Engineer: The target is a C2H2-type domain-containing protein from Desulfurococcaceae: MEDPVIVITRYLVLKKLVNDTTTLLAIKDYYVDGLSPSTIGYKYKISKFRVRGYIQRITDKTRNHLIATNIIRRVFPSIMNIEPVVIKVSNKYLCLLCDQTFSTELMAENHLKKKHKDLLNNVVNQIVQSIRKQVS

The starting design is a 69-residue minibinder: NEVSQEAEAFGQEAIAAADRYPEDPRFVALAVDYYNRLRAKRQAGATDEEIRALIEEYRPQLEELLREQ

Predicted starting complex, target first:
Amino acid sequence: MEDPVIVITRYLVLKKLVNDTTTLLAIKDYYVDGLSPSTIGYKYKISKFRVRGYIQRITDKTRNHLIATNIIRRVFPSIMNIEPVVIKVSNKYLCLLCDQTFSTELMAENHLKKKHKDLLNNVVNQIVQSIRKQVS
Amino acid sequence: NEVSQEAEAFGQEAIAAADRYPEDPRFVALAVDYYNRLRAKRQAGATDEEIRALIEEYRPQLEELLREQ
């Protein structure tokens, strides 16, 4: 059983590193601010079903809405301070670290997991350590 | 913080320009150059004033490219 703090933090870090701030803000709006998927969809001009998809991915990691809420509330400020390493331009995802391009966000995320694993792990571990110090 | 929001907002302006004028490669080049230098400045421990100076270095370049359209 993997630590839900690490799993959720890694998911959010990946979204920030590929510069998907819309997904991050939708997740915060749902878990922290209690907005409905319909309201969030209208706010960001995306389908409420896409918003539900983000929620399902988080729920699959924790199986508990309250646990997810507590984790997201604690890590979100640190997540938003990360500088992206992938940008989406002209329907392609460009890795700023190695100049490779990808057609989908998932491909860019997988690229970071494989080719830039140390960067990803270091960012995740730093955030997790910082929130654990605050609690203790 | 406020400077991080300013830096993100300018980066999004550069990306939006690149999306609006995909036939002109200078917009993508500007966005890439900006993000690479921003990350390098952060890694070097740049102050808020240094980050703002970076944004203001790129803003006139973006505005000139937009004027040419």
């Amino acid at each position: 059983m993997e630590d839900p703090v690490i799993v959720i933090t890694r998911y959010l870090v990946l979204k920030k590193l590929v510069n998907d701030t819309t997904t991050l803000l939708a997740i915060k709006d749902y878990y922290v601010d209690g907005l409905s998927p319909s309201t969030i969809g209208y706010k960001y001009k995306i389908s409420k079903f896409r918003v539900r998809g983000y929620i399902q991915r988080i729920t699959d990691k924790t199986r508990n809405h309250l646990i997810a809420t507590n984790i997201i509330r604690r890590v979100f400020p640190s997540i938003m301070n990360i500088e992206p390493v992938v940008i989406k331009v002209s329907n392609k995802y460009l890795c700023l670290l190695c100049d490779q391009t990808f057609s989908t966000e998932l491909m860019a995320e997988n690229h970071l997991k494989k080719k830039h694993k140390d960067l990803l792990n270091n960012v995740v571990n730093q955030i997790v350590q910082s929130i654990r110090k605050q609690v203790s | 913080n406020e400077v991080s929001q300013e830096a993100e907002a300018f980066g999004q302006e550069a990306i939006a320009a690149a999306d609006r004028y995909p036939e002109d490669p200078r917009f993508v080049a500007l966005a890439v150059d900006y993000y690479n230098r921003l990350r390098a400045k952060r890694q070097a421990g740049a102050t808020d004033e240094e980050i703002r100076a970076l944004i203001e270095e790129y803003r006139p370049q973006l505005e000139e490219l937009l004027r040419e359209q």

How does it sit?

Analyst: Every structure and binding outcome here is a computer prediction, not a measurement. On the binder's first helix, I15 rests against target I87, and D19 hydrogen-bonds to the backbone of target S90. On its second, V32 meets target L96, and Y35 covers target P84, I87 and L96. Binder L38 and R42 lie against target E83, with R42 forming a salt bridge.

Engineer: Binder D19 has that backbone bond to target S90. Is predicted binding better after D19->N, or not?

Analyst: Better, yes. The asparagine bonds to the backbone of both target K88 and S90, probably because its amide can donate hydrogen bonds as well as accept them. Elsewhere, binder E8 gains a salt bridge to target K16, and binder Q12 a hydrogen bond to the target's own N19. This mutant becomes the incumbent, the design that mutations build on.

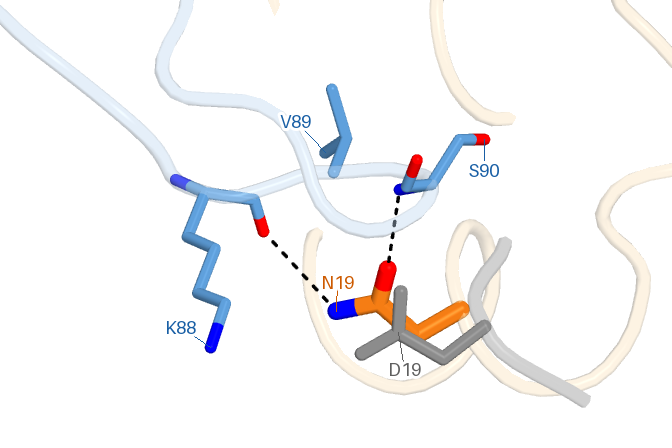
D19->N beside target K88, V89 and S90, with the old side chain gray, the new one orange and target residues blue. Dashes in these pictures mark polar contacts in a single prediction; the discussion ignores those that don't recur across predictions.

Engineer: Binder V32 sits against target L96, which binder N36 only grazes. Are V32->F and N36->E together a help, a hindrance, or neither?

Analyst: A major hindrance, by prediction, and no reliable pose emerges. Phenylalanine may be too bulky, or glutamate unwelcome beside a leucine, but their effects can't be separated.

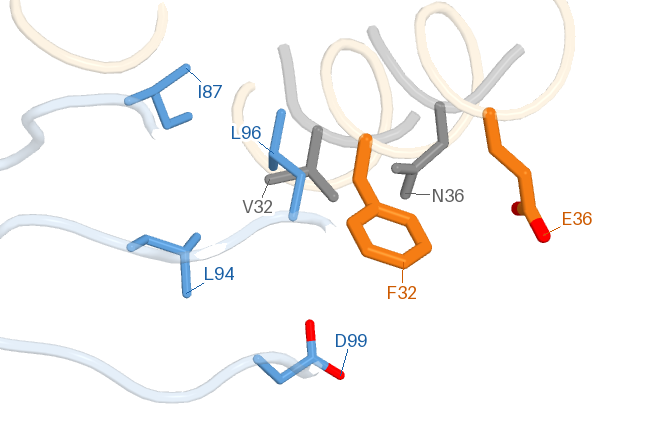
V32->F and N36->E near target I87, L94, L96 and D99.

Engineer: Binder I15 touches target I87, and binder N19 bonds to target K88 and S90. Does the mutant with I15->V and N19->D bind less well than the incumbent?

Analyst: Yes, far less well in the model. The valine contacts target V89 instead, and the aspartate keeps only the S90 bond. Binder R39 picks up target V85, but the links to target K16 and N19 disappear. Giving up the amide plausibly explains part of the drop.

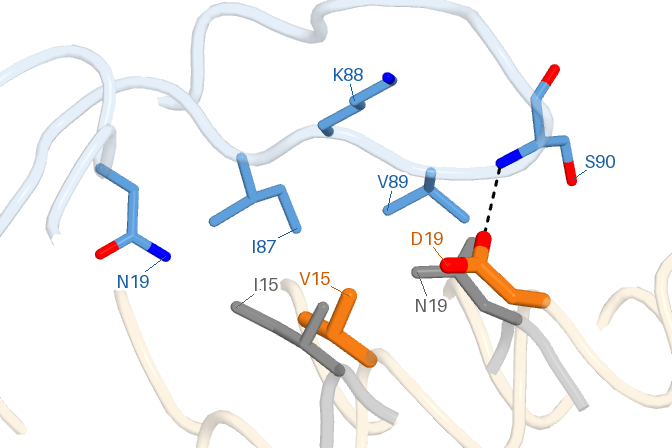
I15->V and N19->D with target N19 and I87 through S90.

Engineer: Binder Q12 bonds to target N19, while binder I15 leans on target I87. Which direction does binding move with Q12->M and I15->V?

Analyst: Downward, as computed. Methionine finds no lasting partner, and although the valine still reaches target I87, binder V28 loses touch with target V89. Either the missing polar group at 12 or the smaller side chain at 15 could be responsible.

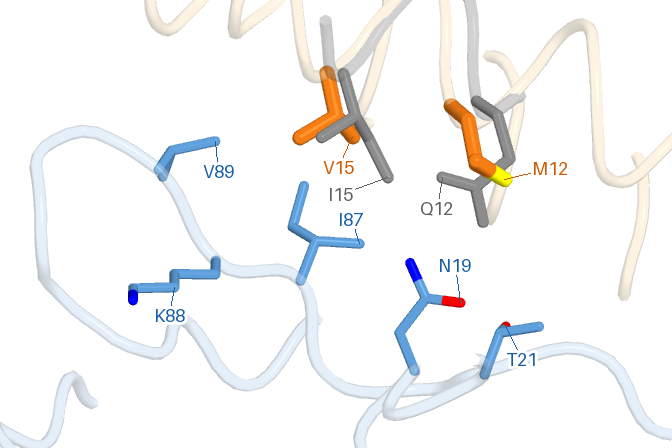
Q12->M and I15->V with target N19, T21 and I87 through V89.

Engineer: Take Q12->N, at the residue bonded to target N19, with V28->E, at the one resting on target V89. Does this mutant gain or lose affinity?

Analyst: It gains predicted affinity and becomes the incumbent. Binder E28 keeps the V89 contact and adds a salt bridge to target K92. Binder N12 only brushes target N19, and binder E8 loses its bridge to target K16. The new charge pair is a tempting explanation, but this mutant alone can't assign credit.

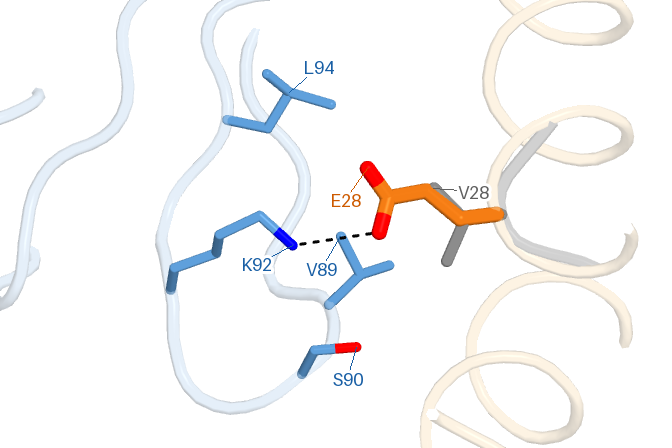
V28->E among target V89, S90, K92 and L94.

Engineer: Binder V32 and L38 contact target L96 and E83, respectively. Is the binder improved by V32->L and L38->H?

Analyst: It appears not; modelled binding worsens sharply. The leucine shifts to target L94, and the histidine lies against target E83 and hydrogen-bonds to it. Links form to target K16, N19 and N81, but the salt bridges to target K92 and E83 go, as does binder Y35's contact with target P84. Either mutation might be nudging the second helix out of place.

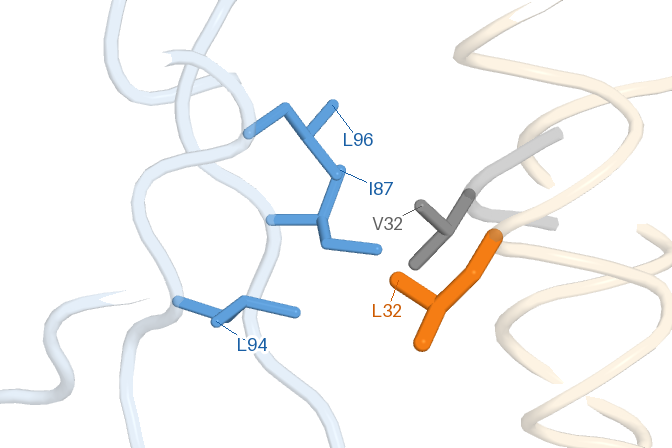
V32->L beside target I87, L94 and L96.

Engineer: Binder E28 touches target V89 and pairs with target K92. Is binding better after E28->V alone, or not?

Analyst: Not better; the prediction is about unchanged. Valine keeps the V89 contact without the salt bridge, and binder E8 gains a hydrogen bond to target T21. The bridge therefore seems dispensable here, which suggests Q12->N mattered in the earlier gain. The incumbent keeps E28.

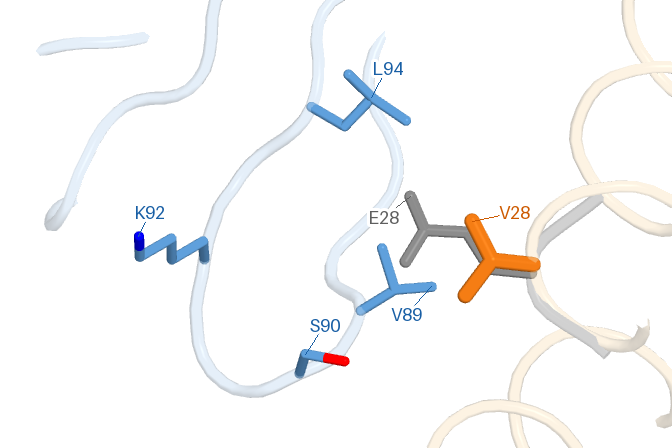
E28->V among target V89, S90, K92 and L94.

Engineer: Binder E8 skims target K16, T21 and M80, and binder R39 skims target P84, V85, L96 and L97. What's your verdict on E8->H with R39->Y: help, hindrance, or neither?

Analyst: A severe hindrance to predicted binding. The model can't place this mutant with any certainty, and such light original contacts don't explain so large a loss.

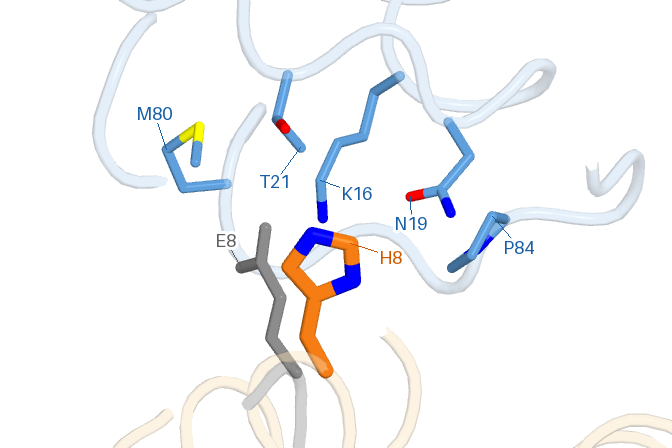
E8->H with target K16, N19, T21, M80 and P84.

Engineer: Binder A18 lies against target V89, and binder V32 against target L96. Does the mutant with A18->V and V32->E bind less well than the incumbent?

Analyst: Yes, it's expected to bind much less well. It adopts a different pose, with V18 on target F49 and R50, and E32 also on target F49. Burying a charge against L96 is probably costly, though extra bulk at binder position 18 could also disturb the original fit.

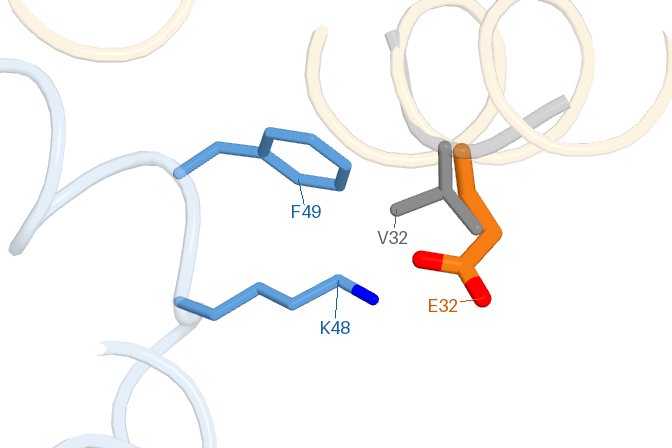
V32->E near target K48 and F49, with the incumbent overlaid on the mutant's pose.

Engineer: Binder N12 hardly reaches target N19, and binder A18 has its contact with target V89. Which way does binding move with N12->E and A18->S?

Analyst: Upward, in the prediction, so both mutations enter the incumbent. E12 hydrogen-bonds to target N19, while S18 stays against target V89 and bonds to the backbone of target S90. Binder N19 adds a backbone bond to target N91, and binder R39 settles against target E83. Glutamate's longer reach and serine's compact hydroxyl may both contribute.

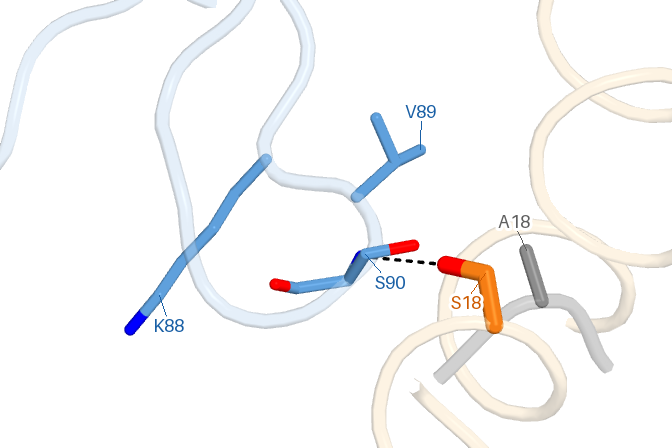
A18->S beside target K88, V89 and S90.

Engineer: Binder N19 now bonds to the backbone of target K88, S90 and N91. Binder E28 bonds to target S90 and pairs with target K92, and both binder residues touch target V89. Is affinity gained or lost with N19->Q and E28->L?

Analyst: Much of the computed affinity is lost, and there is no dependable pose. Glutamine's extra carbon may carry the amide past its backbone partners, while leucine can't make glutamate's polar contacts.

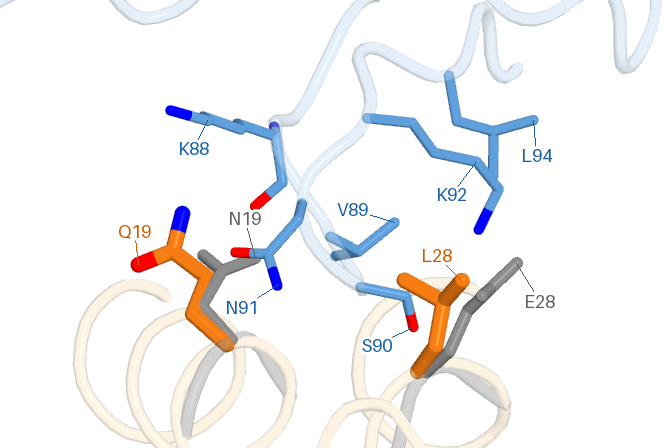
N19->Q and E28->L, overlaid on the incumbent's pose, with target K88 through K92 and L94.

Engineer: Binder E28 has those contacts with target V89, S90 and K92, and binder R39 rests on target E83. Is the binder improved by E28->P and R39->M?

Analyst: It appears not; predicted binding falls steeply. Proline retains only the V89 contact, and methionine turns to target L96. Proline may distort the second helix, and methionine removes a positive charge near target E83, so either could be at fault.

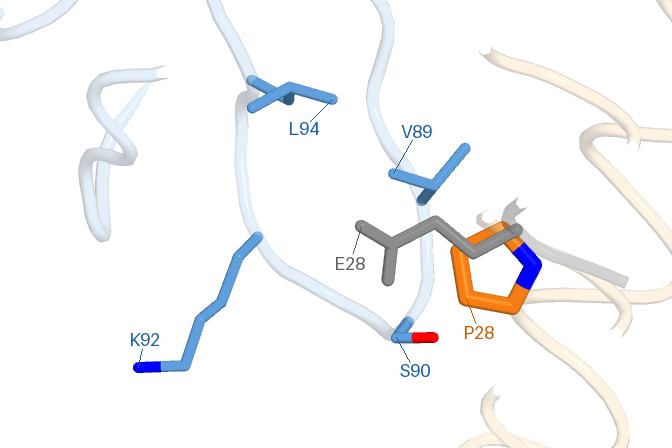
E28->P among target V89, S90, K92 and L94.

Engineer: Binder S18 touches target V89 and bonds to the backbone of target S90. Is binding better after S18->A alone, or not?

Analyst: No, it's predicted to be worse. Alanine still touches V89 but can't make the hydrogen bond, and binder N19 loses its bond to target N91. New contacts from binder E8 to target T21 and binder I15 to target V89 don't compensate. This isolates the hydroxyl, which probably helps hold the target's loop against the binder.

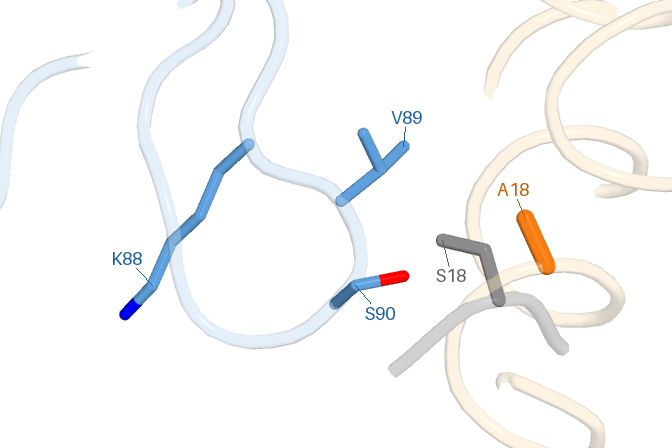
S18->A beside target K88, V89 and S90.

Engineer: Binder E8 just grazes target T21, and binder R42 forms a salt bridge with target E83. Are E8->A and R42->K a help, a hindrance, or neither?

Analyst: Neither, really, as modelled, so the incumbent stays. Alanine has no stable contact, while lysine lies against E83 and preserves the bridge. Apparently either positive side chain serves at 42, and the glutamate at 8 adds little.

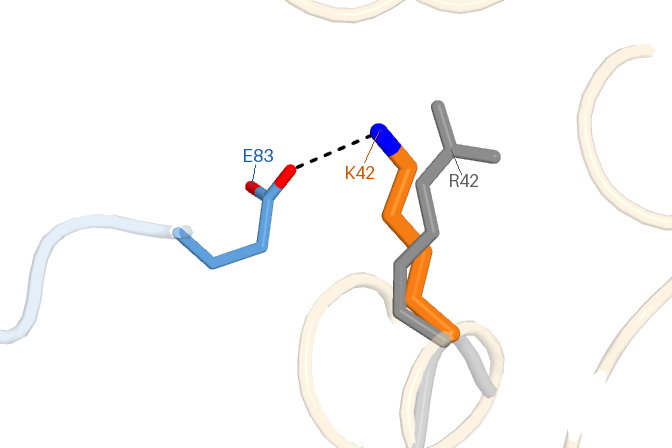
R42->K beside target E83.

Engineer: With binder E8 at the fringe of target T21 and binder V32 on target L96, consider E8->K and V32->S. Does this mutant bind less well than the incumbent?

Analyst: Yes, far less well by prediction. Lysine only brushes target T21 and M80, and serine scarcely reaches target I87, L94 and L96. A small polar residue probably covers that hydrophobic patch poorly, though the charge reversal at 8 may also cost something.

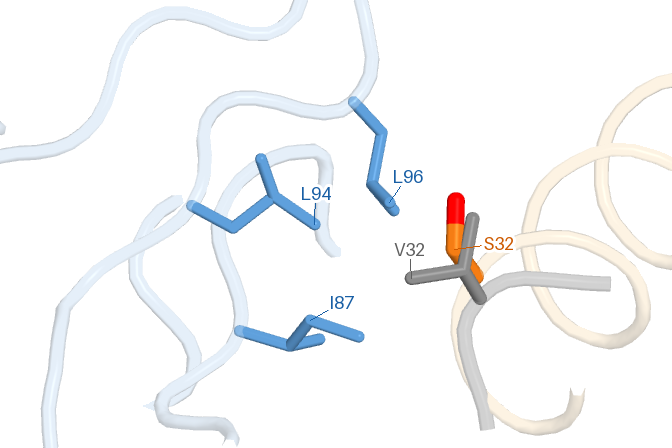
V32->S beside target I87, L94 and L96.

Engineer: Binder S18 and E28 both touch target V89 and bond to target S90, and E28 also pairs with target K92. Which direction does binding move with S18->N and E28->M?

Analyst: Sharply downward in the model, with no trustworthy pose to inspect. Asparagine may crowd the space that serine fits, and methionine gives up the polar contacts at 28. Neither effect is isolated.

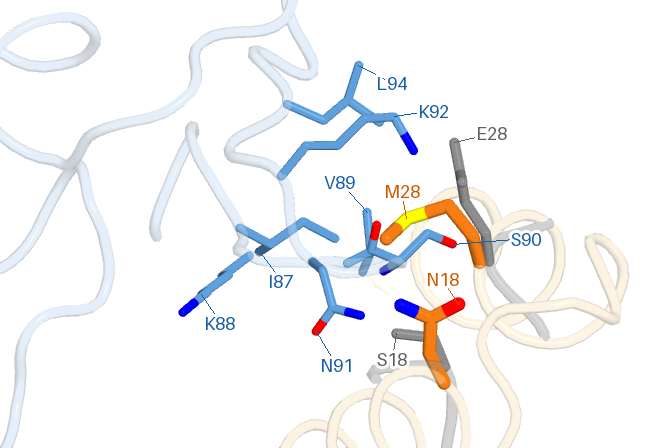
S18->N and E28->M, overlaid on the incumbent's pose, with target I87 through K92 and L94.

Engineer: Which design comes out best overall?

Analyst: The incumbent carrying Q12->E, A18->S, D19->N and V28->E relative to the start. It is predicted to bind far better than the starting design, and its interface is modelled with confidence.

Its sequence is: NEVSQEAEAFGEEAIAASNRYPEDPRFEALAVDYYNRLRAKRQAGATDEEIRALIEEYRPQLEELLREQ

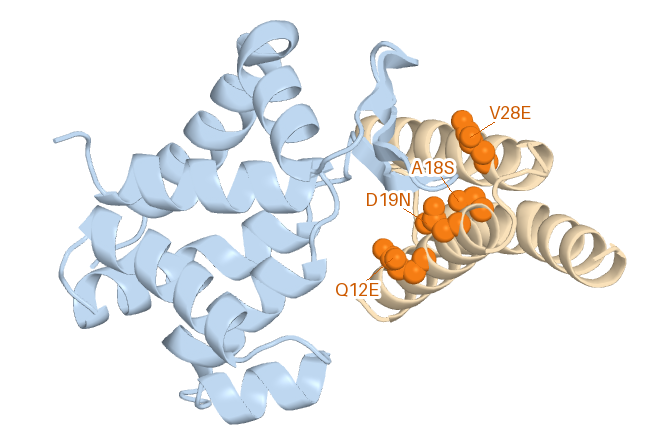
The final complex, with the target pale blue, the binder pale orange and side chains that differ from the start as orange spheres.

Engineer: So what does this target want from a binder?

Analyst: The predictions favor compact hydrogen-bonding side chains facing the target backbone from K88 to N91. Binder N19 and S18 have the clearest support, each from a single mutation. Binder E12 reaches target N19, though its own contribution isn't isolated. At binder 28, glutamate and valine both cover target V89 and fare similarly where directly compared.

They also favor keeping the hydrophobic contacts: binder I15 on target I87, Y35 on target P84 and I87, and V32 on target L96. Around target E83, the best design keeps binder L38 and R39, plus a positive charge at 42, where lysine also appears to serve.

Avoid replacing binder V32 with anything larger, polar or charged, enlarging 18 or 19, or putting proline at 28. All of those accompany large predicted losses, but always alongside a second mutation, so each warning remains an inference.